# Editing a minibinder against an archaeal peptide deformylase

The target is peptide deformylase from an Altiarchaeales archaeon.

Target sequence: MHLINNKEYSKEDFEKRLRFETEPVKRVTPVLQQVAVDLLEEMYNLNAIGLAANQVGLRMRLCSIDPAFMQNKKMPVIMFNPEVVECGEEFFTSPEGCLSLPGLGLKVPRIRNVKVKFLGLDGKEYTIEDDNSLLSAVIQHEIDHLDGFLMTDRSLEKIEINYNTEV

Starting binder: MNLLEEIISTKDKDEKLSEGEFDALEFILKRSGGEELYEIIKKAKTAEEVLKYLREYVKENPNVKISDEGDLFFKK

Predicted starting complex, target first:
């Protein structure tokens, strides 16, 4: 897997590879299970708590997240076809970085509560609904990637990035 | 049956692979030195053609084995 970032890719190639709505998978096959495990391993190798498949050149609706990794715990969630099915109205400010935008940190407005439906690695449907602001922000960040959006579409208010906030 | 053959076995013979499915094949093959095989497979129009090209490649290259995980192994 090779991370798509704005330092190694031309503006044209970067936009082409990240600025599209990803196609949902029809079925979680054994090949897609292996690809999802490899995506999760790449996320950890990049020292990140979230990674979308299109950030590494996979044109499918898949992401991995693990907010617990900020505290050196591994509690990963693999999400095929993640979809926000309900959301609150309250926003909060999330300090975010992005692996595809190295060195950039932003204060990003995110919805505090989201209800997310997805297919797990076993191909079964799951729902996450949680008041955990970090989890909520990471999920929204990765779904944005899968929809062809970057955090720069939502904020231009810069911050100094600490190691623990990249996704 | 390896992971490459499994992706094909779940499809109708005339069905095309999605862009994401080709990306998965490319990733699996290229991580183990299978770039040549991927260049052959990506020319396929149908799932049956992908399987045909895969089997022909393995037949023509007796030093090549495919693991259960879909990795190509080249014997020297």
């Amino acid at each position: 897997m090779h991370l798509i970032n704005n330092k190694e890719y031309s503006k044209e190639d970067f936009e082409k590879r990240l600025r599209f709505e990803t196609e949902p998978v029809k079925r979680v096959t054994p090949v897609l299970q292996q690809v999802a495990v490899d995506l999760l391993e790449e996320m950890y190798n990049l020292n990140a708590i979230g990674l979308a498949a299109n950030q590494v050149g996979l044109r499918m609706r898949l992401c991995s997240i693990d907010p617990a990794f900020m505290q050196n715990k591994k509690m990963p969630v693999i999400m095929f076809n993640p979809e926000v099915v309900e959301c609150g109205e309250e926003f909060f400010t999330s300090p975010e970085g992005c692996l595809s935008l190295p060195g950039l940190g932003l204060k990003v407005p995110r919805i505090r509560n989201v209800k997310v439906k997805f297919l797990g690695l076993d191909g079964k449907e799951y729902t996450i609904e949680d008041d955990n602001s970090l989890l909520s922000a990471v999920i929204q960040h990765e779904i944005d990637h899968l929809d062809g959006f970057l955090m720069t579409d939502r904020s231009l208010e810069k911050i100094e990035i600490n190691y623990n906030t990249e996704v | 049956m390896n992971l490459l053959e499994e992706i094909i076995s779940t499809k109708d013979k005339d069905e095309k692979l999605s862009e994401g499915e080709f990306d998965a094949l490319e990733f699996i093959l290229k991580r183990s030195g299978g770039e040549e095989l991927y260049e052959i497979i990506k020319k396929a129009k149908t799932a049956e053609e992908v399987l045909k090209y895969l089997r022909e490649y393995v037949k023509e290259n007796p030093n090549v084995k495919i693991s259960d995980e879909g990795d190509l192994f080249f014997k020297k």

All structures and verdicts here come from computation, not from measured affinities.

## D23Q/F27L

In the binder's second helix, D23 packs against target L58 and R59, forming a salt bridge with R59 and a hydrogen bond to its backbone. F27 rests on target M1 and D38. The variant underperforms in silico, with no reliable pose. Losing the charge or the aromatic ring could be responsible, and the starting design remains the template.

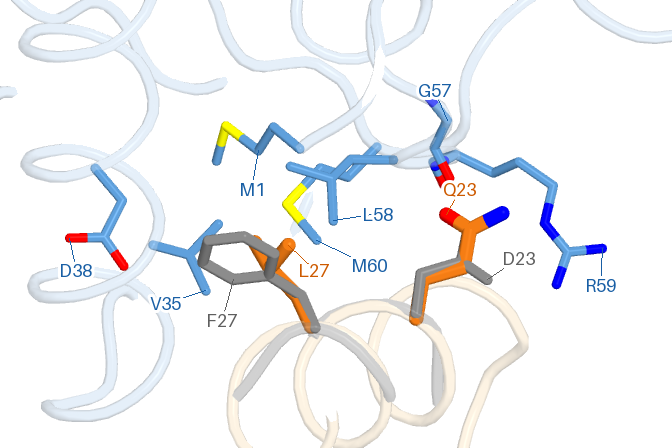
D23Q/F27L on the template's pose near target M1, D38, L58 and R59, with old side chains gray, new ones orange and target residues blue. Only one of the repeated predictions is pictured each time, with dashes for its possible hydrogen bonds; the text counts only contacts that most of the models share.

## E6L/D23Y

Binder E6, in the first helix, touches target P30, while D23 holds target R59. This pair gives a poorer predicted binder that cannot be placed confidently. Tyrosine is bulky and uncharged, so it probably cannot do aspartate's job, though E6L may also contribute.

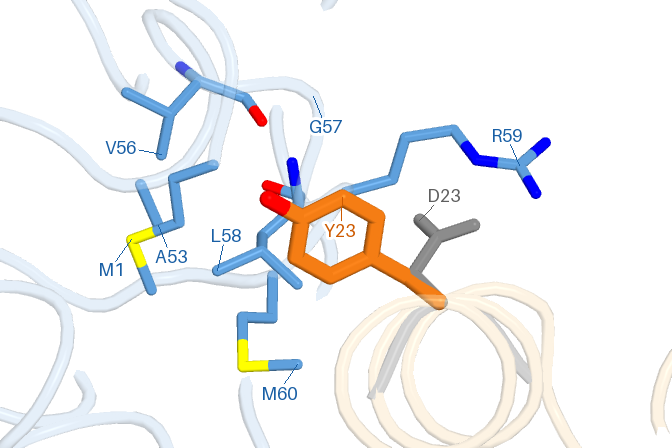
D23Y on the template's pose, near target G57, L58 and R59.

## D23N/R31E

Both replacements alter salt bridges: binder D23 pairs with target R59, and binder R31 with target D38. The variant underperforms in silico and yields no dependable pose. Asparagine keeps aspartate's shape without its charge, and glutamate would likely repel target D38.

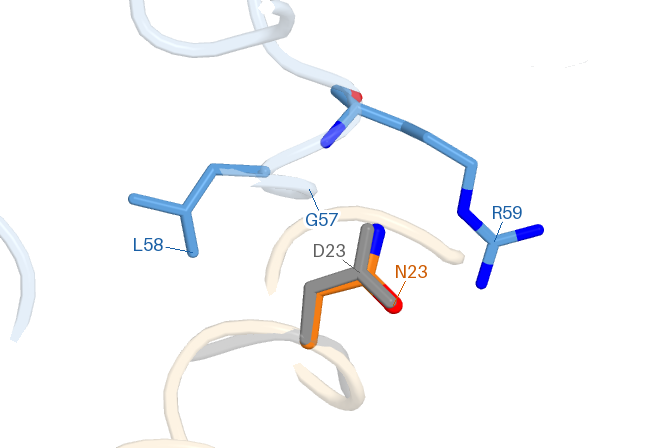
D23N on the template's pose, beside target G57, L58 and R59.

## E6L/A24D

Binder E6 lies against target P30, and A24, in the second helix, grazes target V31, L32, V35, L58 and M60. The result is a poorer predicted binder with an uncertain pose. Burying a charge among those hydrophobic residues is a plausible cause, although E6L confounds the comparison.

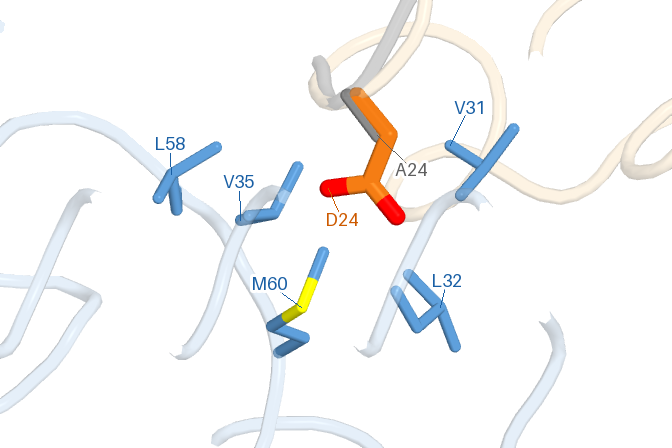
A24D on the template's pose, facing target V31, L32, V35, L58 and M60.

## L3I/R31K/E35D

Binder L3, in the first helix, packs on target P30 and V31, and R31 pairs with target D38. E35, in the third helix, has no lasting contact. Predicted binding is essentially unchanged, so the template stays. K31 keeps the salt bridge. I3 only brushes target V31, and binder E6 and I7 lose their packing, at no evident net cost.

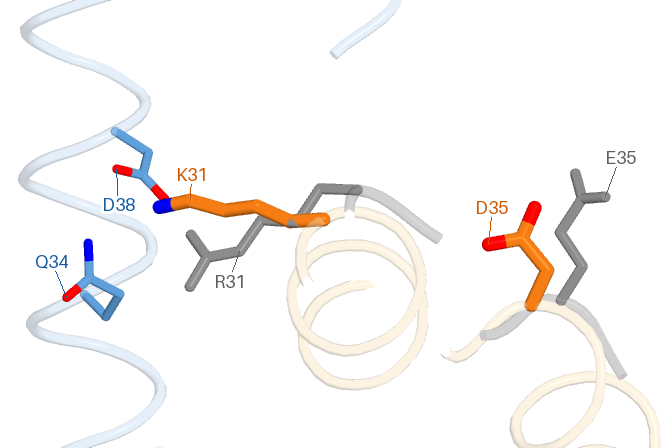
R31K/E35D, with target Q34 and D38.

## F27Y

The ring of binder F27 lies against target M1 and D38. With tyrosine here, the variant is a far better predicted binder and becomes the template. Y27 keeps both contacts, adds target V35 and hydrogen-bonds to D38. The likely advantage is a hydroxyl that serves the carboxylate while the ring still packs. Elsewhere, binder S9 gains a hydrogen bond to target R27, and binder I28 settles against target V31 and Q34.

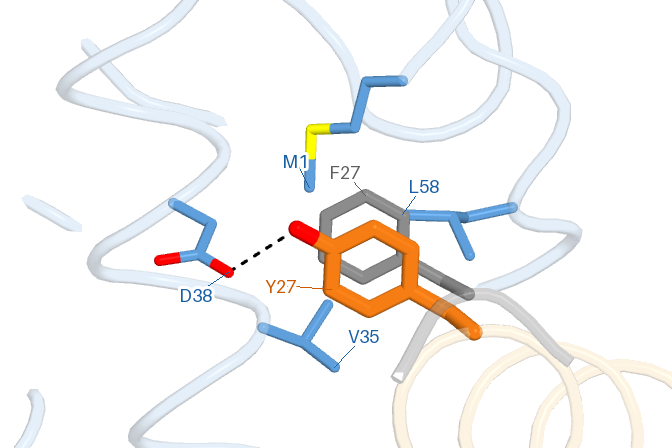
F27Y, with target M1, V35, D38 and L58.

## E6W/S9T/E15L

In this template, binder E6 hydrogen-bonds to target T29 and packs on T29 and V31. S9 hydrogen-bonds to target R27, and loop residue E15 forms a salt bridge with target K26. The variant underperforms in silico. W6 packs on target R27, but T9 and L15 make no stable contact, suggesting that the new packing cannot repay the lost polar interactions.

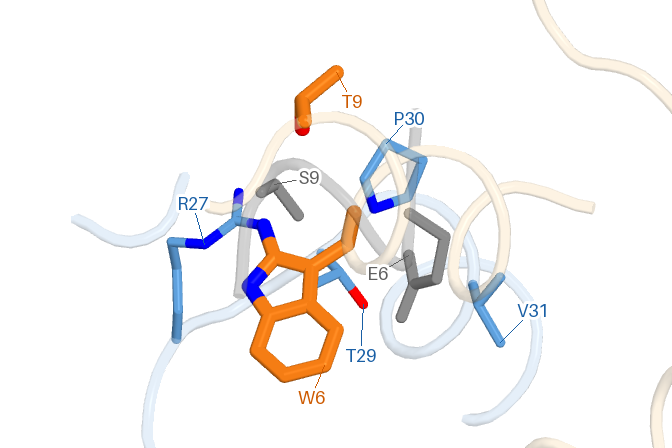
E6W/S9T, near target R27, T29, P30 and V31.

## I7H/T10S/I28L

Binder I7 and T10, in the first helix, have no persistent contacts in the template. I28, in the second, packs on target V31, Q34 and V35. The variant outperforms in silico and is carried forward.

H7 hydrogen-bonds to target T29 and packs on T29, V31 and L32. S10 takes over from S9 in bonding to target R27, and binder L4 reaches target V31. L28 retains only target V35, while binder Y27 and R31 lose some packing. Better anchoring of the first helix may explain the gain, but no replacement is isolated.

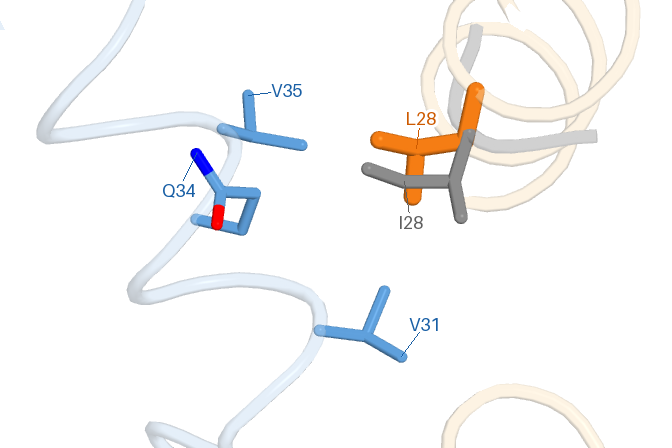
I28L, with target V31, Q34 and V35.

## E19L/D23A

Binder E19 and D23, both in the second helix, form salt bridges with target R59. Replacing them produces a far poorer predicted binder, with no trustworthy pose. Neither new side chain offers charge or hydrogen bonding, which probably leaves the arginine without a partner.

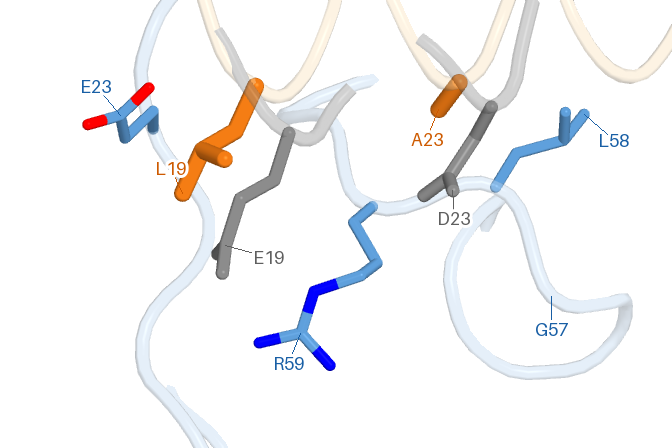
E19L/D23A, near target E23, L58 and R59.

## L3S/H7A/Y27N

Binder L3 touches target P30, H7 bonds to target T29 and packs nearby, and Y27 covers target M1 and bonds to D38. The variant underperforms badly in silico and lacks a credible pose. All three side chains shrink, presumably removing support from both helices at once.

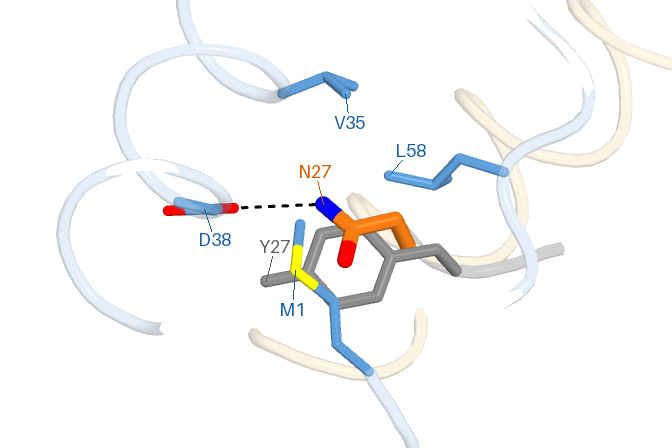
Y27N, with target M1, V35, D38 and L58.

## L3M/A44G

Binder L3 packs on target P30, whereas A44 sits in a loop without steady target contact. This variant is a better predicted binder and becomes the template. M3 reaches both target P30 and V31, and G44 stays out of contact. Binder L28 gains target V31 and Q34, while L4 loses target V31 and G20 loses a backbone hydrogen bond to target R59. Flexible methionine may fit this hydrophobic patch better, though A44G could also matter.

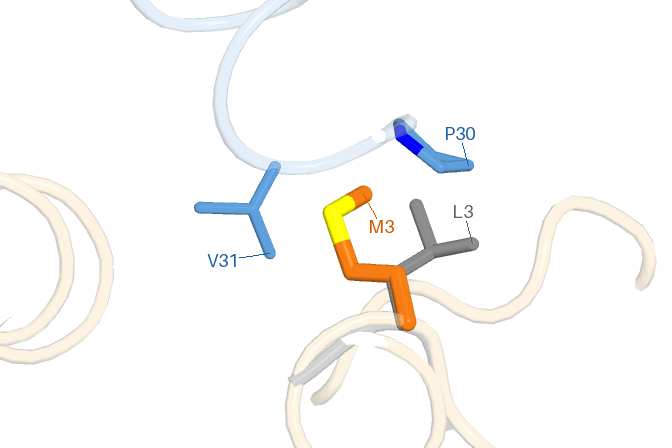
L3M, with target P30 and V31.

## E6N/E19D/L28F

Binder E6 now only skims target P30, E19 pairs with target R59, and L28 packs on target V31, Q34 and V35. The variant performs about equally in silico and is not kept. N6 hydrogen-bonds to target R27 and packs on P30, D19 preserves the salt bridge, and F28 loses target V35. Binder S10 releases target R27, while S9, E15 and K16 add contacts around target K26 and R27. Gains and losses appear to balance.

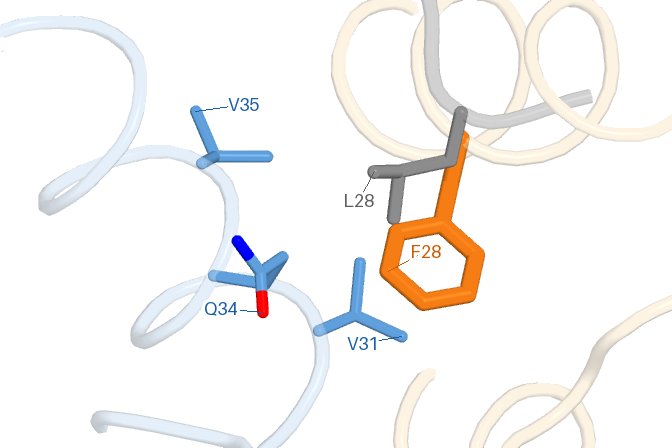
L28F, with target V31, Q34 and V35.

## Y27K/R31H

Binder Y27 and R31 both engage target D38, and they also pack on target M1 and Q34, respectively. A far poorer predicted binder results, with no convincing pose. Lysine could pair with an aspartate but lacks the ring, and histidine is shorter than arginine and mostly neutral, so both may suit this site less well.

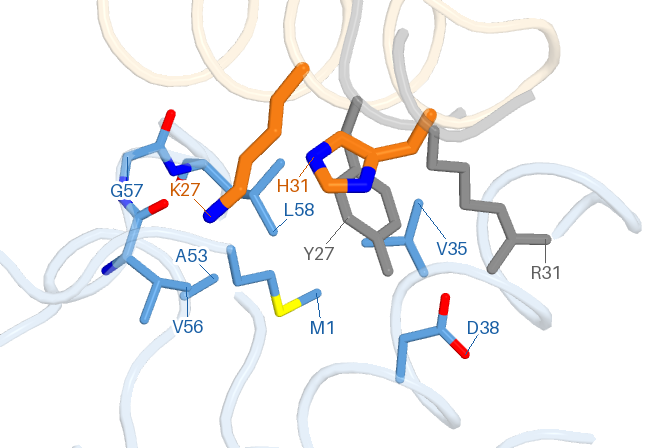
Y27K/R31H on the template's pose, near target M1, V35 and D38.

## K65E/F73I

Binder K65 and F73 lie in the first and second strands, and neither contacts the target steadily. The variant outperforms in silico and takes over as the template. E65 and I73 make no steady contact either, so the interface does not explain the gain.

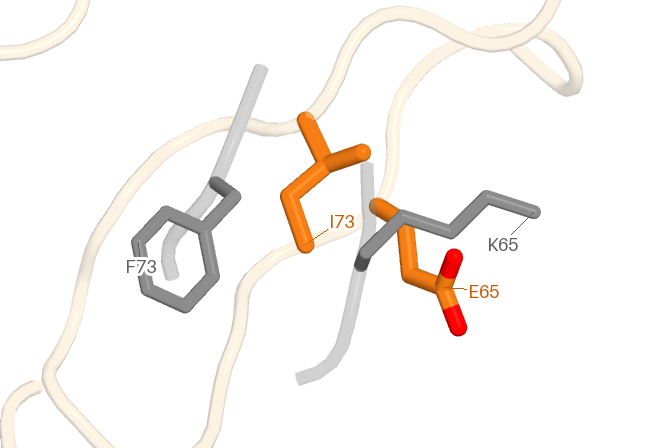
K65E/F73I, with no target residue close enough to be drawn.

## D23Y

Binder D23 packs on target L58 and holds R59 by both side chain and backbone. This single replacement makes a far poorer predicted binder, and no reliable pose emerges. Here the loss belongs to position 23 alone. Together with the glutamine, asparagine and alanine variants, it suggests that the site needs a compact, negatively charged side chain.

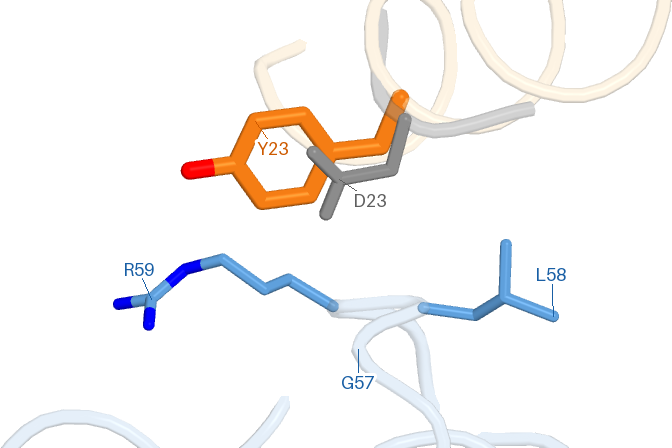
D23Y, with target G57, L58 and R59.

## H7V/E15K

Binder H7 bonds to target T29 and packs on T29 and V31, while E15 pairs with target K26. In silico, the variant underperforms by a wide margin. The pose shifts, V7 loses contact, and K15 puts a positive charge near target K26. Binder M3 leaves target P30 and Q34, although E6 gains a salt bridge to target R27. Repulsion and the lost histidine contacts are both likely contributors.

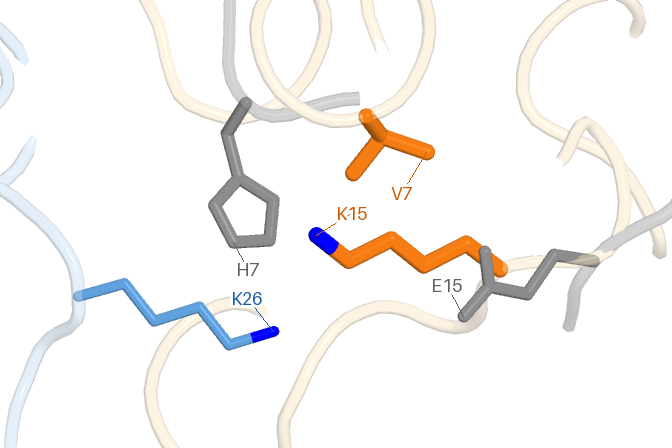
H7V/E15K near target K26, with the old binder laid onto the new pose.

## E15D/A24H

Binder E15 pairs with target K26, and A24 lightly touches the hydrophobic patch around target L32 and L58. The variant is a much poorer predicted binder and cannot be docked with confidence. D15 keeps the charge but may fall short of the lysine. H24 is probably too large and polar for its site, consistent with the A24D variant.

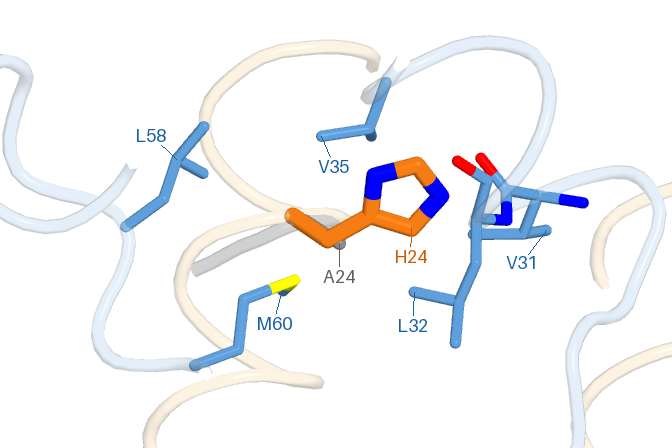
A24H on the template's pose, facing target V31, L32, V35, L58 and M60.

## R31K

Binder R31 forms a salt bridge with target D38. With lysine in its place, predicted binding is about the same, and the template is retained. K31 preserves the bridge, and binder D23 adds packing on target R59. As in the earlier lysine variant, either long, positive side chain seems to suffice.

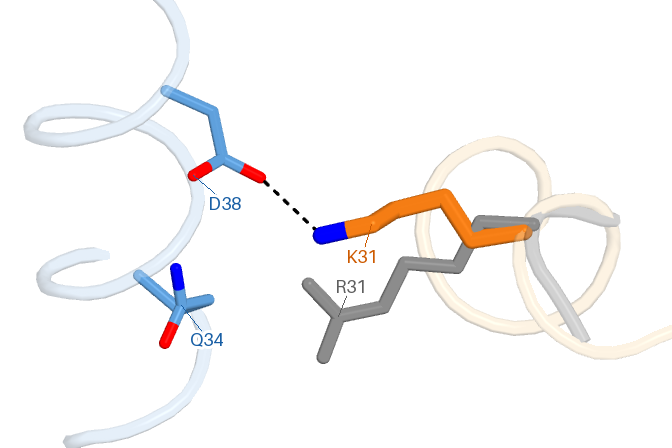
R31K, with target Q34 and D38.

## What this target wants from a binder

The best design carries L3M/I7H/T10S/F27Y/I28L/A44G/K65E/F73I. It is a far better predicted binder than the starting design, and its interface is modelled with confidence.

Final binder: MNMLEEHISSKDKDEKLSEGEFDALEYLLKRSGGEELYEIIKKGKTAEEVLKYLREYVKENPNVEISDEGDLIFKK

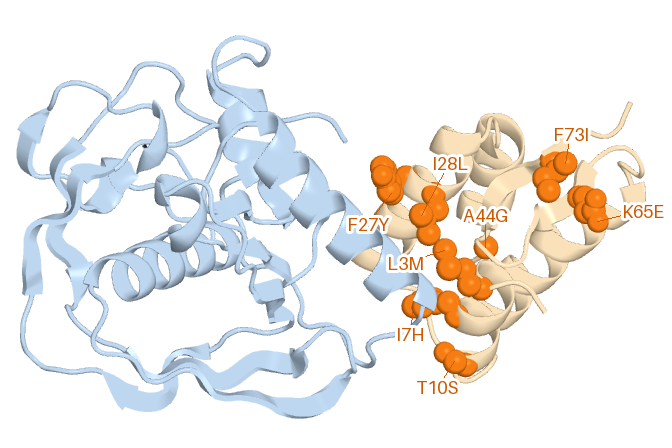
The final complex, with the target pale blue, the binder pale orange and the side chains that differ from the start as orange spheres.

In the binder's second helix, the predictions favor aspartate at position 23 and an acidic residue at 19, both facing target R59. At target D38, they favor tyrosine at binder position 27, the one gain traced to a single replacement, with arginine or lysine at 31. Position 28 suits a hydrophobic side chain against target V31, Q34 and V35, and the small alanine at 24 appears best left alone.

In the first helix and following loop, the favored design sets M3 against target P30, V31 and Q34, H7 against target T29 and V31, S10 against target R27, and E15 against target K26. These preferences are less certain because they come from combined replacements.

The predictions argue against replacing binder D23, removing the ring at 27, putting a bulky or charged residue at 24, or facing target K26 or D38 with a like charge.